Designing a small helical binder against RimM

The chemical problem at this site is how to cover exposed strands and loops where greasy side chains lie close to charged ones. Burying the nonpolar surface is favorable, but burying a charge without a partner is costly. The target is the ribosome maturation factor RimM from Enterobacterales. All structures are computed, and effects on binding are judged by a model rather than by experiment.

Target sequence: MSCKKNIMNELVIGKIGTAYGIHGWIKMFSFTEKIENIFNYKPWFIQCSQNRKRKCLELEKWKYHNDSIIIKCKDINNRNAALKLTNCKITIDSNQLDILQNGNYYWKDLIGCNVVNLQHYKMGKVVDLIETGSNDVLVVQANEKDAFNVKKRLIPFIEPNVIKTVDIKHIMITVDWHPSF

Starting binder: MSEKEREMRRNALKLVLYAKENKMSDDAIVFFLSYMNKETLEYVLEFLDGDDLKERVRELVKRK

A model of the two together, with the target as the first chain:
Amino acid sequence: MSCKKNIMNELVIGKIGTAYGIHGWIKMFSFTEKIENIFNYKPWFIQCSQNRKRKCLELEKWKYHNDSIIIKCKDINNRNAALKLTNCKITIDSNQLDILQNGNYYWKDLIGCNVVNLQHYKMGKVVDLIETGSNDVLVVQANEKDAFNVKKRLIPFIEPNVIKTVDIKHIMITVDWHPSF
Amino acid sequence: MSEKEREMRRNALKLVLYAKENKMSDDAIVFFLSYMNKETLEYVLEFLDGDDLKERVRELVKRK
């Protein structure tokens, strides 16, 4: 399936609107069928002109504001930086569509990943995933000598608010989650 | 019932069992159960321990 090698085909999945506020938030337009599906694709690249190399854009947070989506990205911390992204396209490698559209594939890739939080605490290893009809839930087996005496952790799979990165290649998930929850 | 409904029921029971194994607080249990649909919550209600937790989940069902 992925072996077609039509290679480096960029797919435009959204567009940056205008700056929102003074702290680097930006409005974003999703081109995905369900607006929130855009957040399931990683990594995002940004293309602001045809003469420029595409750059990786790291999403940190997003939220609804009225009927719009606003996003906060790493290293975009003020209005001037946000304004430079206006009208830039958000792109992904087209191979990402196959991965995200296959839920069993995504689930199987998560099992066995090590989970760490933003403070570098080792939360444990993913042993299961519970589908709920809304947010899926990771079941994370804690290490034997867990400092919080937790055997298993339930962590909602909410990108990017809780799940910060999913690095399948290095078998690691980074979360914004307290170890005692 | 459909296979999807059967799967959702199994998932809800799995969540309840993990919650018991971990001795999760009622607040945490309600938080994760809130992701489930009404029909699934109605089913899993019988497997919850404690009248206070059951009442909170009944209230959750009403909001669905």
């Amino acid at each position: 399936m992925s072996c077609k090698k039509n290679i480096m085909n960029e797919l435009v999945i959204g567009k940056i609107g205008t700056a929102y506020g003074i702290h680097g938030w930006i409005k974003m337009f999703s081109f995905t069928e369900k607006i929130e599906n855009i957040f399931n694709y990683k990594p995002w690249f940004i293309q602001c002109s045809q003469n420029r190399k595409r750059k990786c854009l790291e999403l940190e947070k997003w939220k609804y504001h009225n009927d719009s989506i606003i996003i906060k990205c790493k290293d975009i911390n003020n209005r001037n930086a946000a304004l430079k992204l206006t009208n830039c396209k958000i792109t992904i490698d087209s191979n990402q569509l196959d991965i995200l559209q296959n839920g069993n594939y995504y689930w199987k890739d998560l099992i066995g990943c090590n989970v760490v939080n933003l403070q570098h605490y080792k939360m444990g290893k993913v042993v299961d995933l519970i589908e709920t009809g809304s947010n899926d839930v990771l079941v994370v087996q804690a290490n034997e000598k867990d400092a919080f005496n937790v055997k298993k952790r339930l962590i909602p799979f909410i990108e990017p608010n809780v799940i910060k990165t999913v690095d399948i290649k290095h078998i690691m998930i980074t979360v914004d989650w307290h170890p005692s929850f | 019932m459909s296979e999807k409904e059967r799967e959702m029921r199994r998932n809800a029971l799995k969540l309840v069992l993990y919650a018991k194994e971990n001795k999760m607080s009622d607040d945490a249990i309600v938080f994760f159960l809130s992701y489930m649909n009404k029909e699934t919550l109605e089913y899993v209600l019988e497997f919850l321990d404690g009248d206070d937790l059951k009442e909170r989940v009944r209230e959750l069902v009403k909001r669905k």

The binder's first helix lies along the target's D128 to T132 and reaches K152, while its second helix covers V137, L154, P156, W177 and F181. Each trial makes swaps in the reference, the best design so far. Swapped residues are always the binder's, and the residues they touch are the target's.

The first trial combines N11→L and N37→D. N11 lies against I130 and hydrogen-bonds to the backbone of E131, while N37 only grazes T132. The variant comes out far behind in the prediction, with no reliable placement on the target. Leucine may fit poorly so close to the target's backbone, but the added charge could also be responsible.

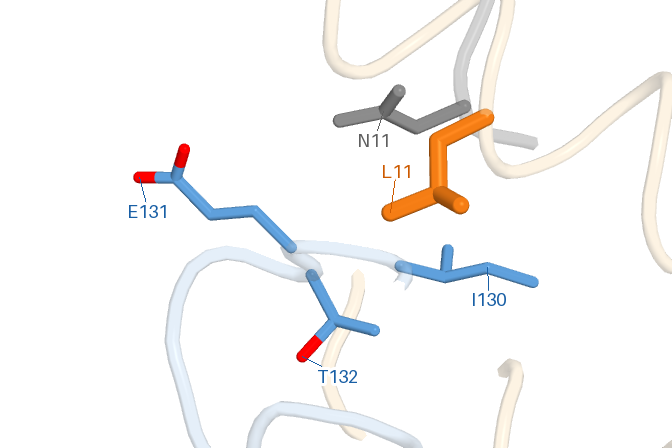
N11→L beside the target's I130, E131 and T132, with the old side chain gray, the new one orange and target residues blue. These views use one predicted model apiece and draw its polar contacts as dashes; a bond that most other predictions lack is treated as absent in the text.

Next come M8→V, K14→R and N22→G. M8 rests on E131 and T132, K14 pairs with D128 and touches I130, and N22 hydrogen-bonds to the backbone of K151 and K152. The prediction puts this combination far behind, and no dependable pose emerges. Valine and glycine are both poor helix formers, so the first helix may suffer.

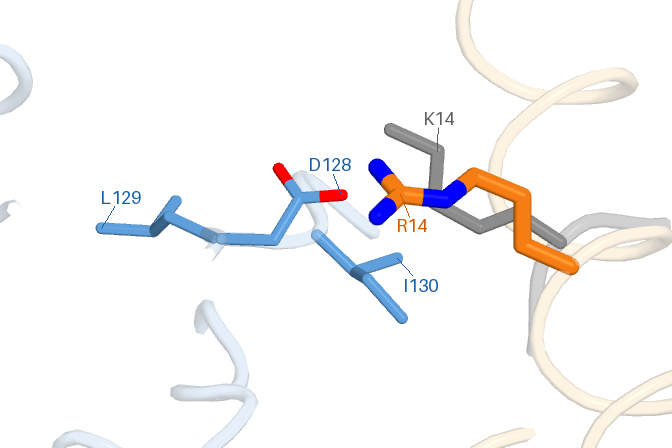
K14→R with the target's D128, L129 and I130.

The third trial makes K14→E and E21→Y, replacing the salt-bridge partners of D128 and K152. It too falls far behind, without a settled binding mode. Neither bridge can survive, and glutamate facing D128 probably turns attraction into repulsion.

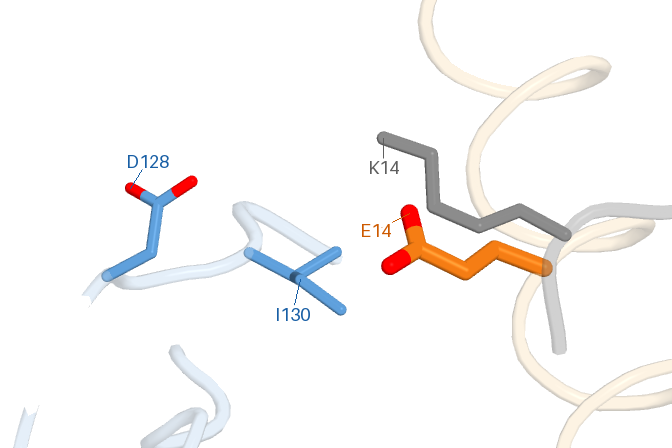
K14→E near the target's D128 and I130.

E21→R and F32→M alter the partner of K152 and the ring that covers V137, L154, P156 and F181. This pair comes out behind. The binder shifts, R21 finds no lasting contact, and M32 lies on L154, P156 and W177. Both the lost charge pairing and the lost ring are plausible costs.

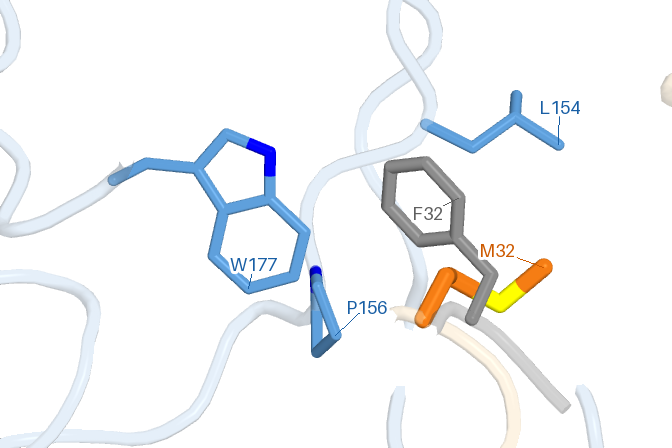
F32→M against the target's L154, P156 and W177.

The fifth trial takes M8→K, L15→H and E21→V. M8 sits on E131 and T132, L15 brushes I130 and L154, and E21 pairs with K152. The result is far behind in the prediction, and its position is uncertain. A polar histidine may suit those greasy neighbors badly, and the bridge is again removed.

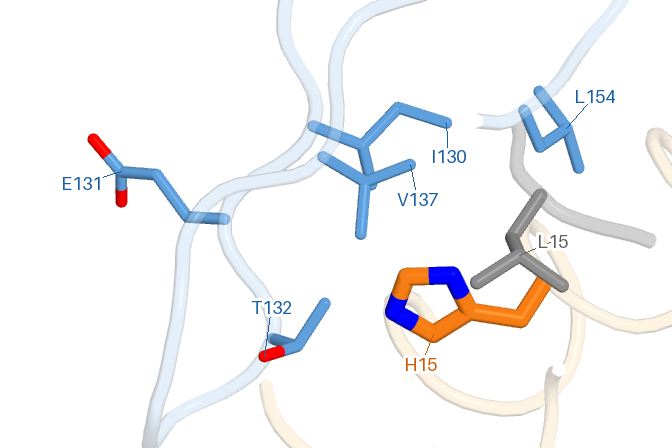
L15→H among the target's I130, T132, V137 and L154.

M8→F and L15→F put rings at two of those positions, while F31→V removes one that lies on P156, W177 and F181. Again the variant lands far behind, with no trustworthy pose. Crowding under the first helix and lost coverage under the second could each explain it.

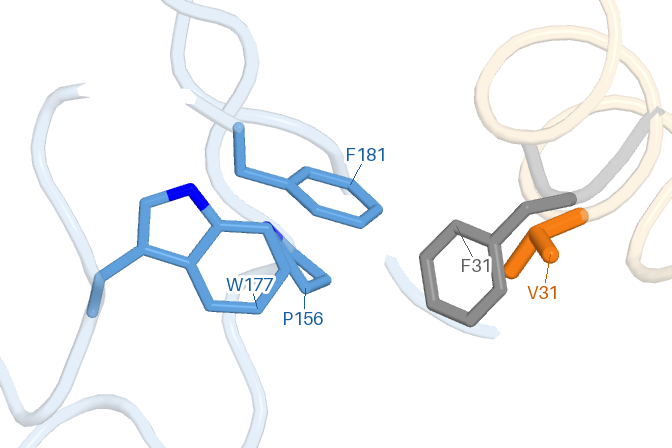
F31→V beside the target's P156, W177 and F181.

The seventh trial combines N22→A, F31→Y and T40→L. N22 bonds to the target's backbone at K151 and K152, F31 covers P156, W177 and F181, and T40 has no persistent contact. This design comes out ahead in the prediction and becomes the reference. A22 still touches K152 without the hydrogen bonds, Y31 stays on W177 and F181, and L40 reaches T132 from the third helix. The binder's L15 also settles onto V137. Added nonpolar contact and a helix-favoring alanine may both help, though no swap can be credited alone.

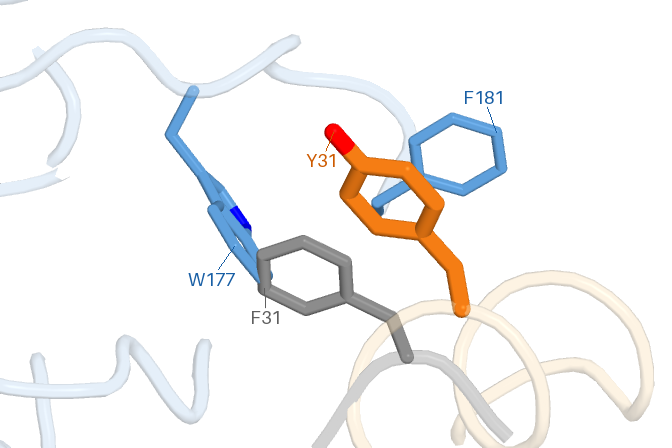
F31→Y against the target's W177 and F181.

F32→I and M36→Y change neighboring contacts: F32 now covers V137, L154 and P156, and M36 rests on V137 and P156. The prediction places the pair behind the reference. Y36 spreads onto T132 and N135 and hydrogen-bonds to the backbone of N135 and D136, but I32 loses V137, as does L15. The new bonds apparently cannot repay the disturbed hydrophobic packing.

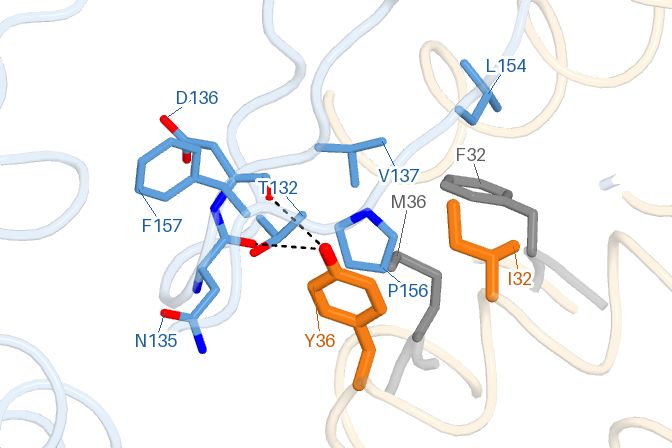
F32→I and M36→Y around the target's N135, D136, V137, L154 and P156.

The ninth trial is E21→Q with N37→S. E21 pairs with K152, and N37 now lies on S134, with a hydrogen bond from its own backbone. These modest changes come out far behind. Both new residues merely skim their partners, and the binder's Y18 loses L154. Glutamine keeps glutamate's shape, which suggests that the charge matters, although the shorter serine may share the blame.

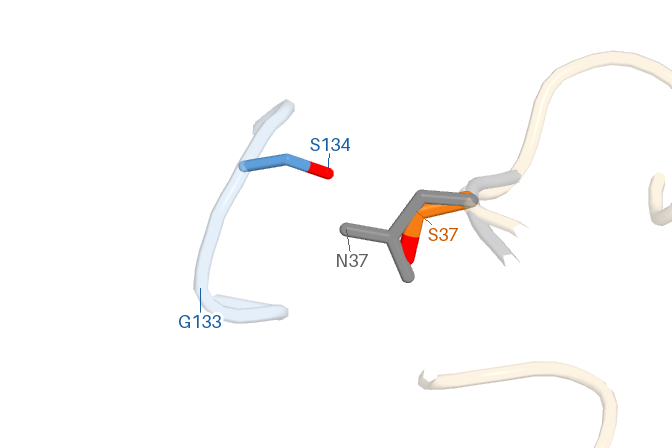
N37→S near the target's G133 and S134.

E21→F, D27→F and Y31→V replace the partner of K152, an aspartate at the fringe of F181, and the ring on W177 and F181. Together they finish far behind. F27 does pack on F181, but V31 no longer reaches W177 and F21 holds nothing steadily. A new peripheral contact seems a poor exchange for those losses.

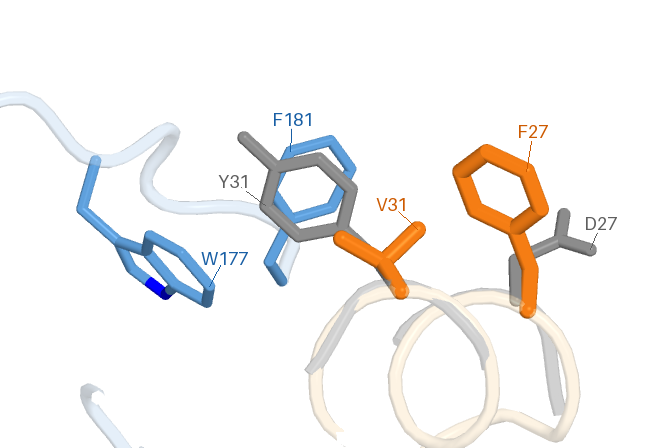
Y31→V and D27→F beside the target's W177 and F181.

The eleventh trial pairs N11→A with K14→R. N11 touches E131 and T132 and bonds to the backbone of E131, while K14 pairs with D128 and lies on I130. The variant comes out ahead and is the new reference. A11 sits on T132, and R14 keeps the contacts lysine had. The binder's E7 is no longer near the like-charged E131, and L40 gains S134. A smaller residue may let the helix seat better, or arginine may pair better with D128. Either way, arginine alone is unlikely to explain the second trial.

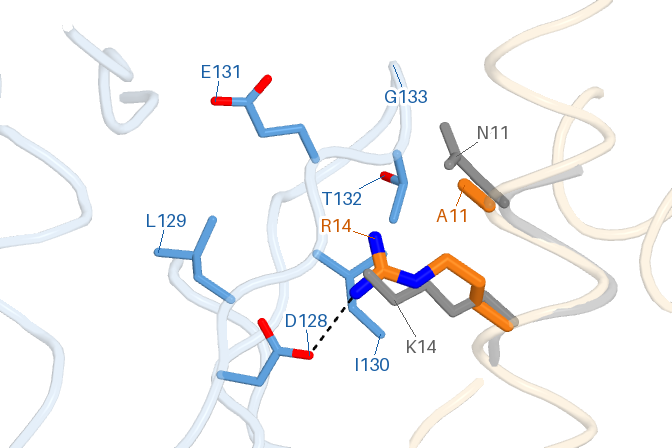
N11→A and K14→R along the target's D128 to G133.

F32→E, made alone, replaces the ring on V137, L154 and P156. It drops far behind in the prediction, and the model cannot place it with confidence. The likely reason is that this nonpolar patch would strip water from the carboxylate while offering no partner.

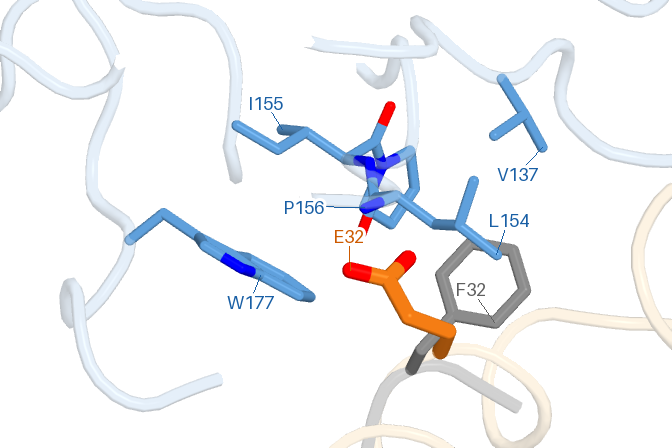
F32→E facing the target's V137, L154, P156 and W177.

F32→Y returns to that position, together with M36→S, where methionine covers N135, V137 and P156. This also comes out far behind. Y32 touches V137, P156 and W177 but loses L154, and S36 makes only glancing contact with S134 and N135. The hydroxyl may displace the ring, and serine probably leaves a gap.

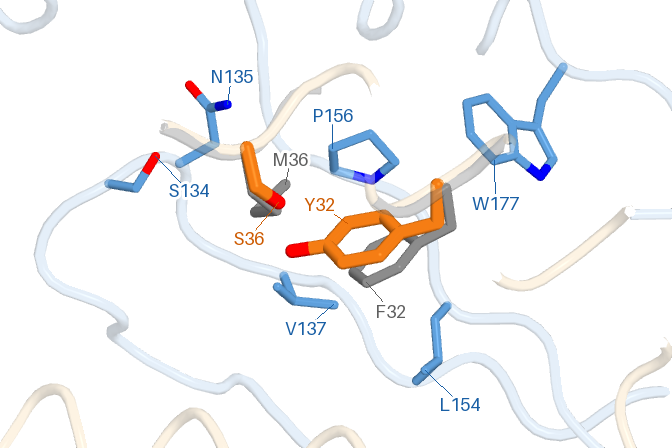
F32→Y and M36→S near the target's N135, V137, L154, P156 and W177.

L15→I changes only the branching of a side chain resting on I130 and V137. The prediction puts it ahead, and it is carried into the reference. I15 makes just light contact with I130, T132, V137 and L154, so the contacts do not explain the gain.

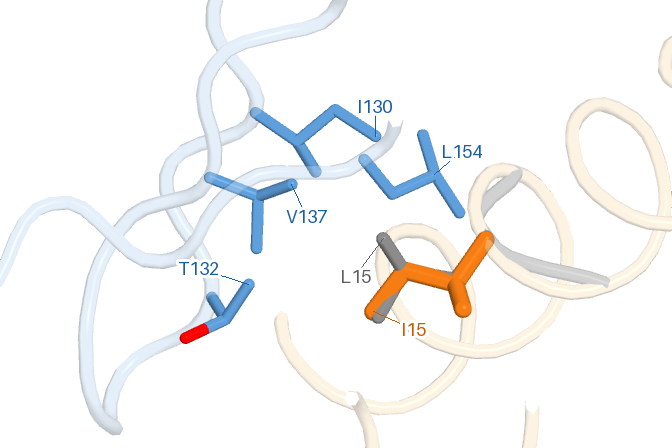
L15→I among the target's I130, T132, V137 and L154.

A11→I enlarges the residue on T132. Far behind is where this single swap lands. I11 still touches T132, but M8 loses G133, and N37 loses Y64 and its bond to S134. The bulk probably wedges the binder away from this loop, which would also fit the result with leucine in the first trial.

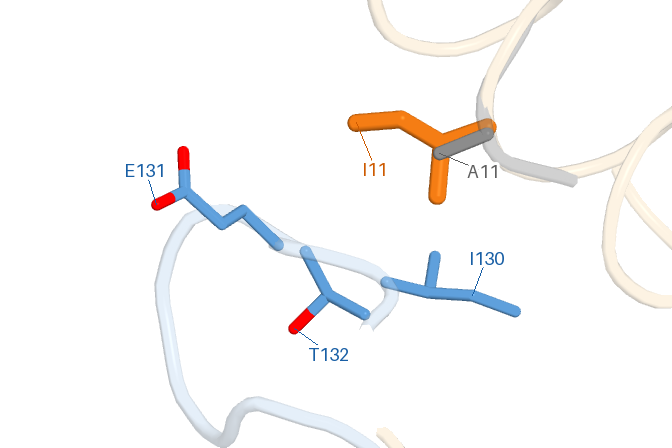
A11→I beside the target's I130, E131 and T132.

N37→E replaces a residue that touches Y64 and S134 and hydrogen-bonds to S134 through its backbone. It comes out about level in the prediction, so the reference stays. E37 keeps only the packing on S134, while R14 gains a bond to the backbone of L129. This loop position appears able to tolerate a negative charge.

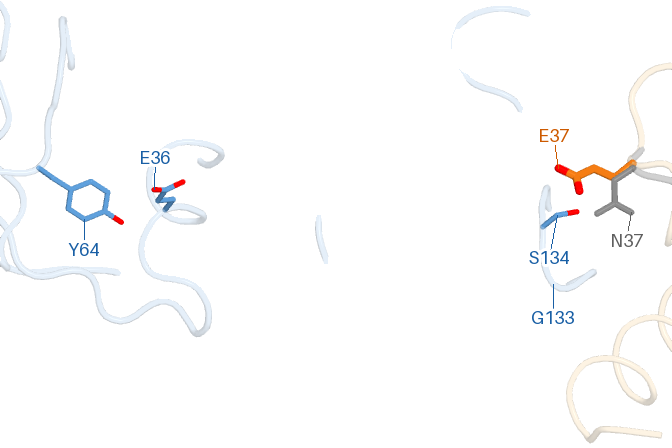
N37→E near the target's E36, Y64, G133 and S134.

The best design is therefore the one from the L15→I trial, carrying N11→A, K14→R, L15→I, N22→A, F31→Y and T40→L. It comes out far ahead of the start in the prediction, with a confidently modelled interface.

Final binder: MSEKEREMRRAALRIVLYAKEAKMSDDAIVYFLSYMNKELLEYVLEFLDGDDLKERVRELVKRK

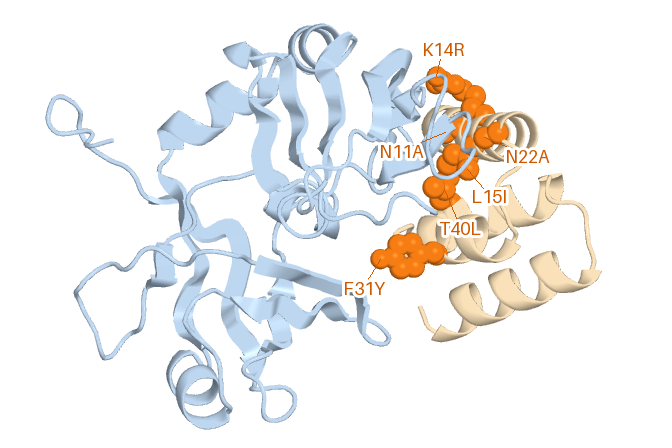
The final complex, with the target pale blue, the binder pale orange and side chains that differ from the start as orange spheres.

For this target, the predictions favor a hydrophobic center with matched charges beside it. The binder's F32 and M36 cover the patch formed by V137, L154 and P156, and an aromatic at 31 lies on W177 and F181. Y18 and Y35, never varied, make broad contacts on either side. A positive residue at 14 faces the target's D128, and glutamate at 21 faces K152. Every variant lacking that glutamate falls behind, though each carries other swaps too.

Around this center, the favored design has small residues at 11 and 22, isoleucine rather than leucine at 15, and leucine at 40 against T132 and S134. The clearest things to avoid, in the predictions, are bulk at 11 and a negative charge at 32. With less certainty, they also disfavor other replacements for F32, shrinking 31 or 36, and breaking either salt bridge.